# Reading a Binder Interface: A Minibinder on an Acyl Dehydratase

## The starting complex

The target is an acyl dehydratase from Actinomycetes, possibly a single domain of the full protein. The binder is a 65-residue minibinder. Everything here is computed, not measured: a model predicts the complexes and judges how binding changes.

Target sequence: MTLDTQTYAVTRADLVAYAEASGDHNPIHQDEDVARSVGLPGVIAHGMYTMALAARAVATWFPGAEVVSLGCKFTSPVVVPAEGAVDVVVAGEVKSSEDGLTTVALTVTSAGQKVLGMPKAVVRADG

Starting binder sequence: RVLDIVEINARIDDDDDDDDGGRGVVVTLKFRNARELDPIELFALINRALAPKKKRFREEGALFF

Predicted starting complex, target first:
């Protein structure tokens, strides 16, 4: 079962706000010169922010359900432009739904590239 | 506010083949029972809990985490 694809716009301001909320002020998330100096193509989103967007998609698809687990590998960055936004696109496919547990295979992309490796969620039906 | 989180596992996957860009951080989260936090707020707390590992992994070259 294919779920309705979710698209999230991400801006530099979103990363500033997330840095404040998370306490993760690494300059690769705000300073383009620093990001490029360590070999990045520009400022990148926190990997955990991208994973949080995947979690938001799951909550949208399964309102009221309990998320039991979420896992992924951080494989490529979400590059966030100085002006405007970049999209993070979260697609989902239900792989199984048994014994009150639903397993969802995710596909998370930005600028046409997968940014999370084998992202997967397990949700429990709201009891 | 990590009481709803049963497990936070974060490790570097030092896979030498070219699959998925080789080396990368794998995160597995397991949750127990009801909370009302927005996912962004919840993950900000998880990010904060992982700060020592993030510092260490970044010193090892894992920047995408």

The starting binder has three working parts. Strand 2 pairs backbone to backbone with a target strand: binder V25, V27, L29 and F31 line up with target F74, C72, L70 and V68. Helix 1 lies over target helices, with binder I40, F43, A44 and N47 meeting a patch that includes Y18, S22, M48, A52 and A55. The C-terminal tail, binder L63 to F65, covers target L40, M48 and F74. Charge pairs sit at the margins, such as binder D13 with target K73 and binder D38 with target R56.

Each candidate below is compared with the baseline, the best design so far.

## The helix face and its edges

The first candidate carries V25Q/K30N/D38E/I40Y. In the baseline, V25 pairs with target F74 and also rests against it, K30 makes only slight contact with V68 and S69, D38 forms a salt bridge with R56, and I40 sits among Y18, Y49, A52 and R56. If we introduce these four substitutions, what we will see is much looser binding, by prediction. The model finds no placement it trusts, so there are no new contacts to read. One possible reason is that polar Q25 suits the greasy face of F74 less well than valine. The baseline stays.

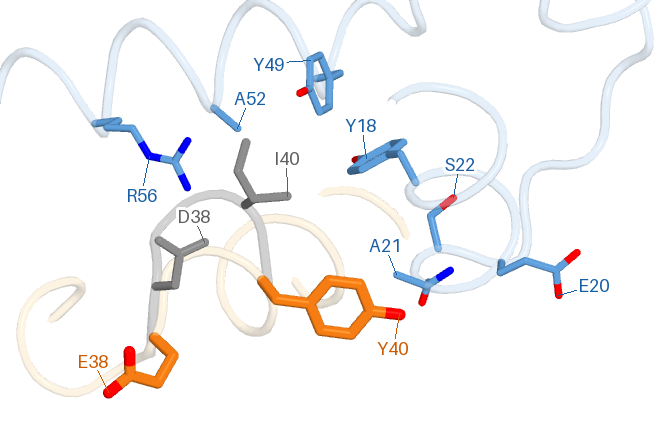
Close-up of I40Y and D38E, the variant laid onto the earlier design's pose, with the old side chains gray, the new ones orange and target residues including Y18, Y49, A52 and R56 blue. The close-ups each come from a single predicted structure, whose polar contacts are dashed; the text goes by what most predictions agree on, which may be fewer bonds.

Next comes F43P/L50D/R58W. F43 is the helix's broadest contact, touching target M48, M51, A52, A55 and L70, while its backbone hydrogen-bonds to Y18. L50 touches M48, and R58 touches N26. The interface with the target after these substitutions is predicted to be far less stable. Again no trustworthy placement emerges. Proline tends to disrupt helices, and aspartate is a poor match for a methionine, so either could contribute. The baseline stays.

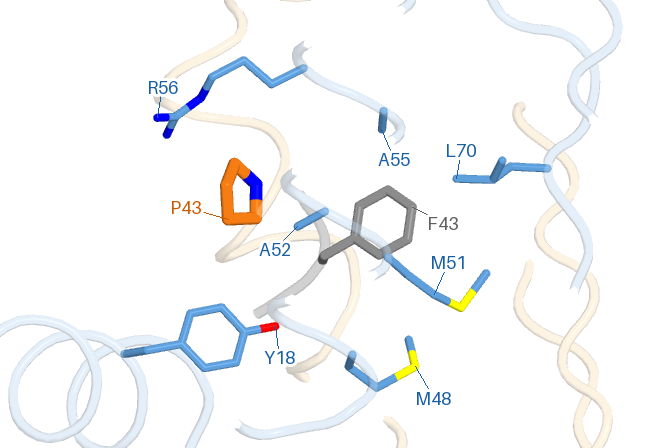
Close-up of F43P, with target residues including Y18, M48, M51, A52 and L70.

The next candidate is N33D/N47D. The backbone of N33 hydrogen-bonds to target E66. N47 hydrogen-bonds to target Y18 and D24 and also contacts S22 and M48. Once the pair is made, the binder is predicted to grip the target more tightly than the baseline does. D33 keeps its backbone bond. D47 keeps Y18, S22 and M48 but loses the bond to D24, whose negative charge now lies close to its own. Elsewhere, binder F31 gains contact with target S69. These contacts do not clearly explain the gain, and the two edits are not separated. Both are carried forward in the new baseline.

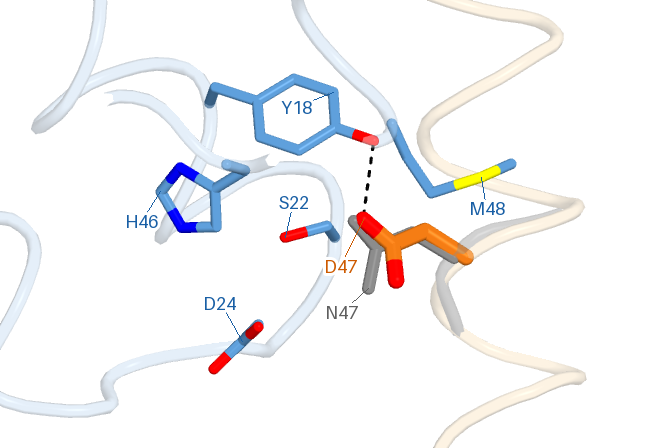
Close-up of N47D, with target residues including Y18, S22, D24 and M48.

## The strand's far end and the tail

Now take D18F/F31R/D38E/P39K. D18 has no steady contact, F31 touches target V67 and S69, D38 holds its salt bridge with R56, and P39 rests on A55 and R56. Annotation for the binder: this set makes it bind the target worse, by prediction. F18 reaches M118 and R31 gains a salt bridge with E66, but R31 also sits near the like charge of R124. E38 trades its salt bridge for contact with A55 and A59, and K39 touches nothing steadily. Placing a lysine near target R56 may be part of the cost, since both are positive. The baseline stays.

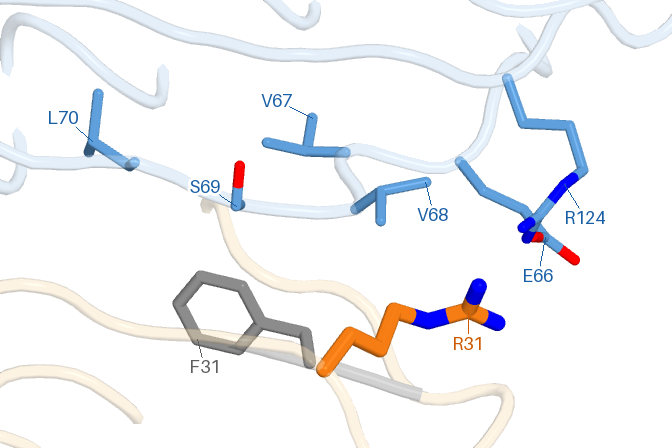
Close-up of F31R, with target residues including E66, V67, V68, S69 and R124.

The candidate D16P/D20A/K30R/F64I mostly edits lightly engaged positions. D16 touches nothing steadily and K30 only grazes V68 and S69. D20, however, contacts G117 and hydrogen-bonds to the backbone of M118, and F64 covers target L40, F74, T75, S76 and P77. The set is predicted to be neutral for binding. A20 loses the hydrogen bond, while I64 keeps most of the phenylalanine's contacts, swapping L40 for I44. A plausible reading is that one greasy side chain can stand in for another here. The baseline stays.

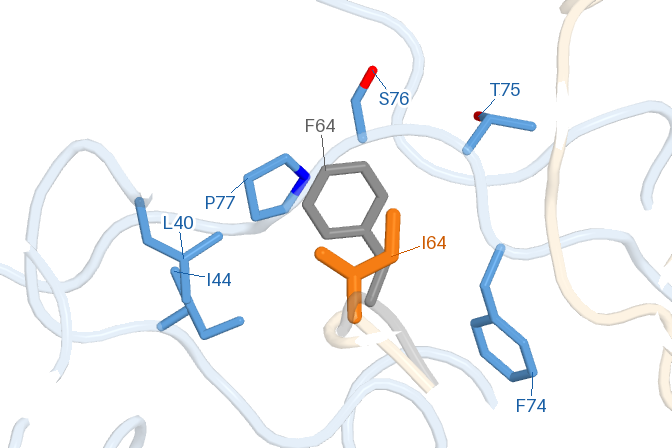
Close-up of F64I, with target residues including L40, I44, F74, T75 and P77.

Then D13M/A44V/D47Q/F65R. D13 pairs its charge with target K73, A44 nestles against Y18, A21 and S22, D47 holds Y18, S22 and M48, and F65 covers M48 and F74. Binder with these four: predicted to be a much weaker hit than the baseline. M13 barely meets K73, and V44 loses S22. Q47 regains a hydrogen bond to D24, yet that does not rescue the set. R65 keeps its backbone pairing with G47 but turns from M48 and F74 to I28, L40 and I44. Losing the charge pair at K73 is one likely cost. The baseline stays.

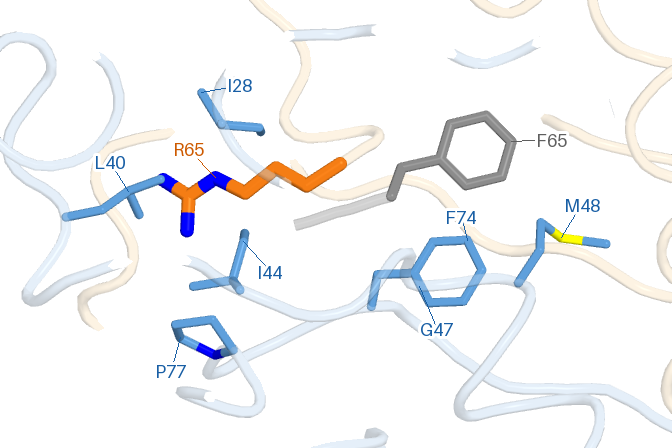
Close-up of F65R, with target residues including I28, L40, G47, M48 and F74.

## The helix core, revisited

F43A/R48H returns to the helix. F43 still has its five side-chain neighbors, and the side chain of R48 hydrogen-bonds to the backbone of target A21 and touches S22. If we introduce this pair, what we will see is looser binding, by prediction. A43 keeps the backbone bond to Y18 but touches only M48, and H48 bonds to the backbone of S22 instead. The small alanine probably leaves greasy target surface uncovered. The baseline stays.

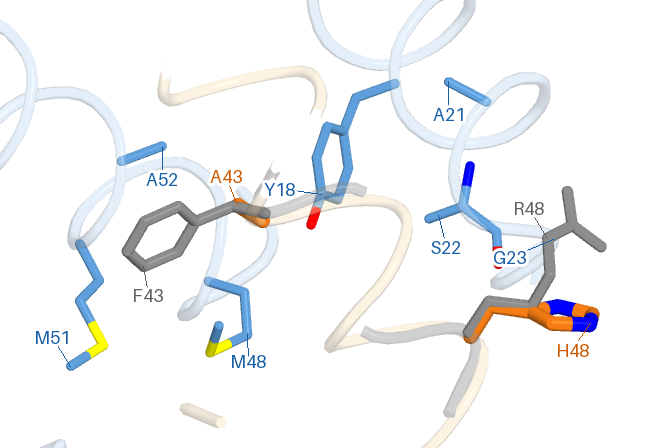
Close-up of F43A and R48H, with target residues including Y18, A21, S22, M48 and M51.

With D20Q/P39A/I40V/F43L, four contacting residues change at once: D20 at G117 and M118, P39 at A55 and R56, I40 at Y18, Y49, A52 and R56, and F43 at its broad patch. The interface with the target is predicted to be about as stable as before. Q20 barely touches T75, A39 keeps both proline contacts, V40 keeps Y18 and Y49, and L43 keeps M48, M51 and A52. The helix substitutions all remain nonpolar, which may be why the set is tolerated. The baseline stays.

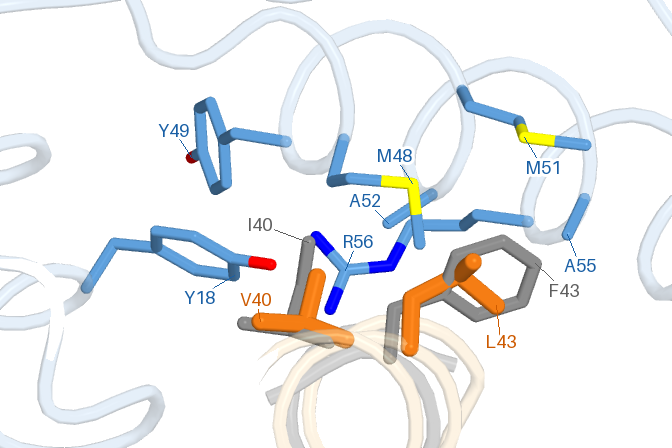
Close-up of F43L and I40V, with target residues including Y18, M48, Y49, M51 and A52.

## Strand 2 and its charged neighbors

Consider G24E/V26W/I40D/L50W. G24 lightly touches target K73 and F74, V26 rests on K73, I40 fills its pocket of four residues, and L50 meets M48. Once these are made, the binder is predicted to grip the target far more loosely than the baseline does. E24 does gain a salt bridge with K73, and W26 spreads over C72, K73 and M118. But D40 has no steady contact, and the D38 salt bridge with R56 is gone. A charged aspartate probably fits poorly where isoleucine sat. The baseline stays.

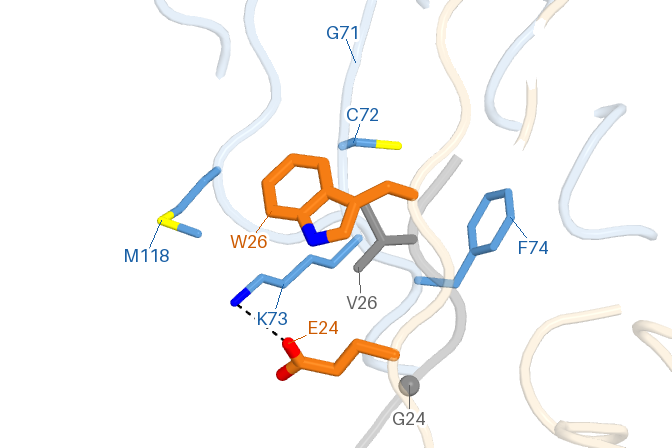
Close-up of V26W and G24E, with target residues including C72, K73, F74 and M118.

D13Q/R35M/P39L/F43D removes charge in two places and adds it in a third. D13 pairs with target K73, R35 lightly touches G64, A65 and D126, P39 rests on A55 and R56, and F43 covers the methionines and alanines. Annotation for the binder: the set makes it bind the target much worse, by prediction. No reliable placement is found. A charge at position 43, facing greasy residues, is a likely contributor. The baseline stays.

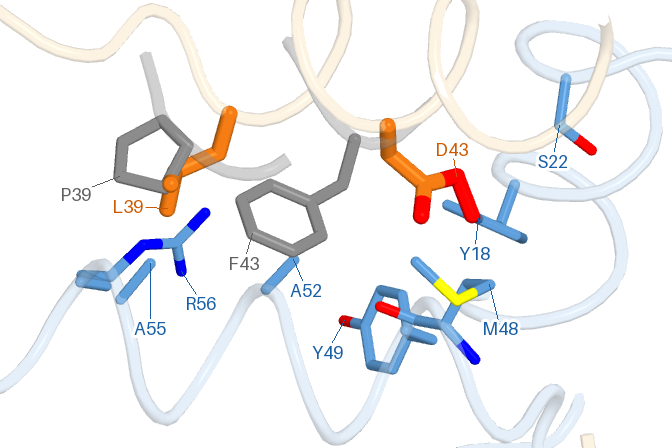
Close-up of F43D and P39L, with target residues including Y18, M48, A52, A55 and R56.

In D20R/V25D/I40P/D47I, D20 contacts G117 and M118, V25 pairs with and covers F74, I40 sits among Y18, Y49, A52 and R56, and D47 bonds to Y18. This set is predicted to be strongly unfavorable for binding. The pose is again too uncertain to read. Isoleucine's side chain cannot hydrogen-bond to Y18 as aspartate's does, which may be one loss among several. The baseline stays.

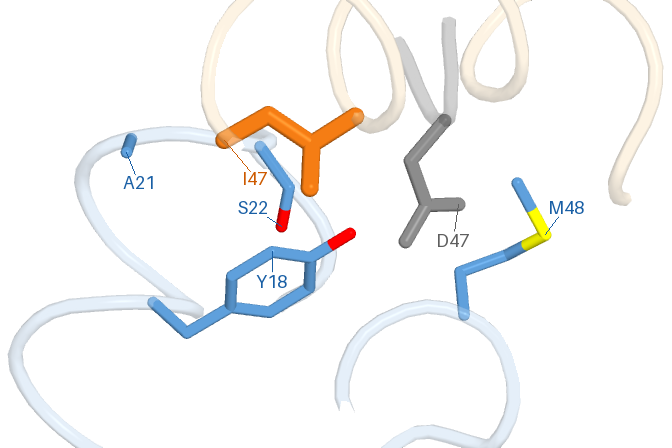
Close-up of D47I, the variant laid onto the earlier design's pose, with target residues Y18, A21, S22 and M48.

V27K/D47E changes just two residues. V27 pairs with C72 and covers target M51 and F74; D47 is as before. Binder with this pair: predicted to be a much weaker hit than the baseline. K27 keeps no steady contact, whereas E47 retains all of aspartate's contacts and adds D24, still a like charge. The lysine's charge is probably unwelcome beside M51 and F74. The baseline stays.

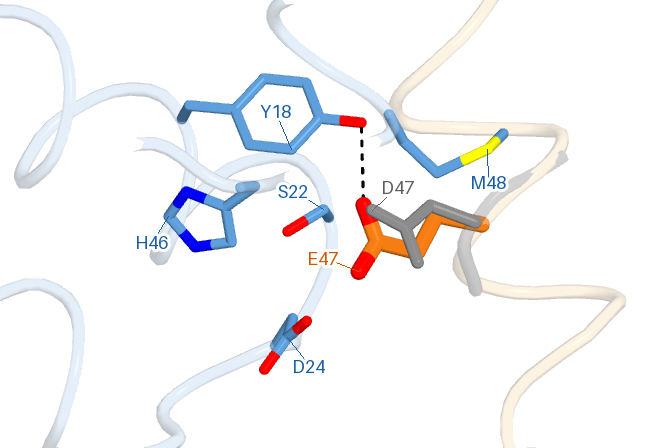
Close-up of D47E, with target residues including Y18, S22, D24 and M48.

## The tail and the small helix residue

L29F/D38P/A44G/F64Y touches all three parts. L29 meets M51 and pairs with L70, D38 salt-bridges R56, A44 meets Y18, A21 and S22, and F64 covers its five tail neighbors. If we introduce the set, what we will see is looser binding, by prediction. F29 adds M48 and Y64 keeps every contact, but P38 has none and G44 only grazes its old partners. The lost charge pair and the smaller residue at 44 are both plausible costs. The baseline stays.

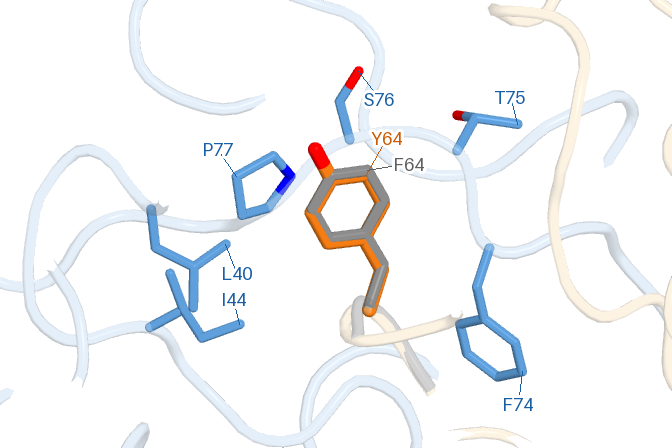
Close-up of F64Y, with target residues including L40, F74, T75, S76 and P77.

D20F/V25D/R32E/A44L follows. D20, V25 and A44 have the contacts already described, and R32 lightly touches target E66. The interface with the target is predicted to be far less stable. There is no dependable pose to inspect. E32 would place a negative charge near negative E66, one possible problem. The baseline stays.

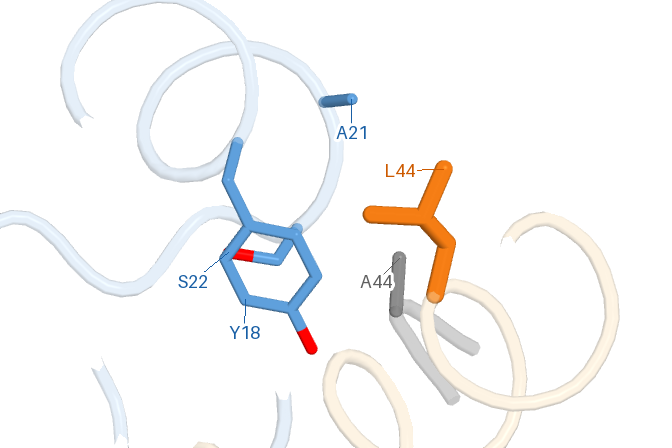
Close-up of A44L, with target residues Y18, A21 and S22.

## The turn from strand to helix

T28E/L37F/F43L joins a strand, a loop and a helix position. T28 grazes L70 and G71, L37 has no steady contact, and F43 covers its broad patch. Once these are made, the binder is predicted to grip the target more tightly than the baseline does. F37 now rests on V67, and nearby binder A34 pairs with V67 through its backbone. L43 keeps M48, M51 and A52, though the D38 salt bridge with R56 disappears. New greasy contact at V67 may help, but the edits are not separated. All three are carried forward in the new baseline.

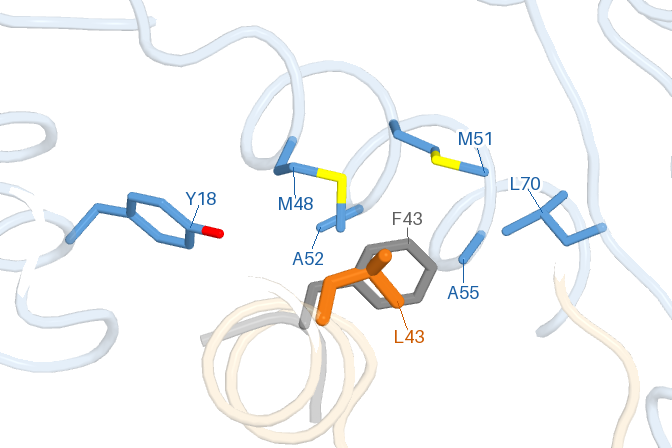
Close-up of F43L, with target residues including Y18, M48, M51, A52 and A55.

Finally, D16P/K30R/E36D/P39A works mostly at the margins. D16 and E36 have no steady contact, K30 grazes V68 and S69, and P39 rests on A55 and R56. Annotation for the binder: the set makes it bind the target better, by prediction. A39 keeps both contacts, R30 still grazes the same two residues, D36 barely reaches G64, and P16 touches nothing. The contacts do not explain the gain. All four are carried forward, and this is the best design overall, predicted to bind much more tightly than the starting one.

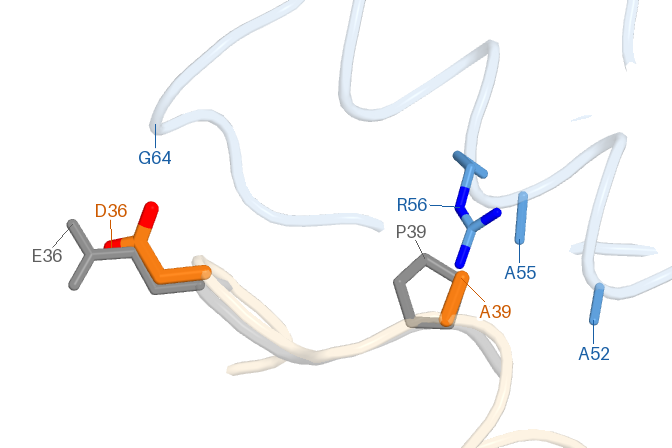
Close-up of P39A and E36D, with target residues A52, A55, R56 and G64.

Final binder sequence: RVLDIVEINARIDDDPDDDDGGRGVVVELRFRDARDFDAIELLALIDRALAPKKKRFREEGALFF

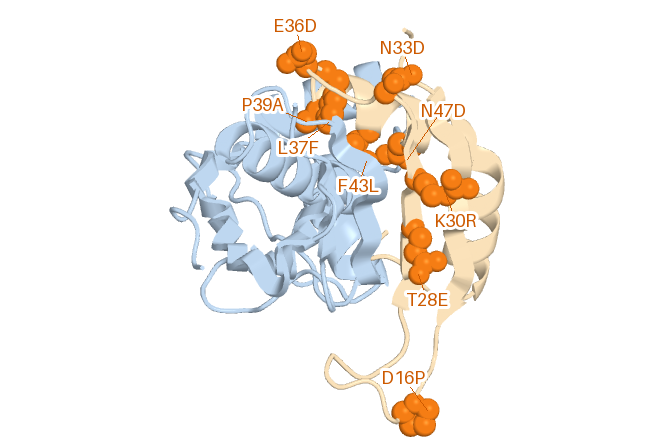
The whole final complex, with the target pale blue, the binder pale orange and the side chains that differ from the start shown as orange spheres.

## What this target wants from a binder

The predictions favor a greasy strand 2 against the target strand from V67 to F74. Binder V25 and V27 are best left nonpolar: every candidate with a polar or charged residue there fares much worse, though always alongside other edits. Keeping D13 opposite target K73 also looks wise, with the same caution.

On the helix, position 43 wants a sizeable nonpolar side chain over target M48, M51 and A52. Leucine appears in both a neutral and an improved set, while alanine, proline and aspartate appear only in losing ones. Position 40 tolerates valine in a neutral set; tyrosine, aspartate and proline occur only in much weaker candidates. Alanine at 44 is the safest choice, since glycine, valine and leucine all arrive with losses. Aspartate at 47 is favored despite its closeness to target D24, a result the contacts leave unexplained. At 39, alanine serves well, while lysine and leucine accompany losses.

In the tail, position 64 seems to accept isoleucine, and phenylalanine at 65 is worth keeping over M48 and F74. The D38 salt bridge with R56 is not indispensable, since the best design lacks it. The main things to avoid are charges facing the greasy patches and proline within the helix, and because nearly all edits came in groups, each of these lessons merits testing alone.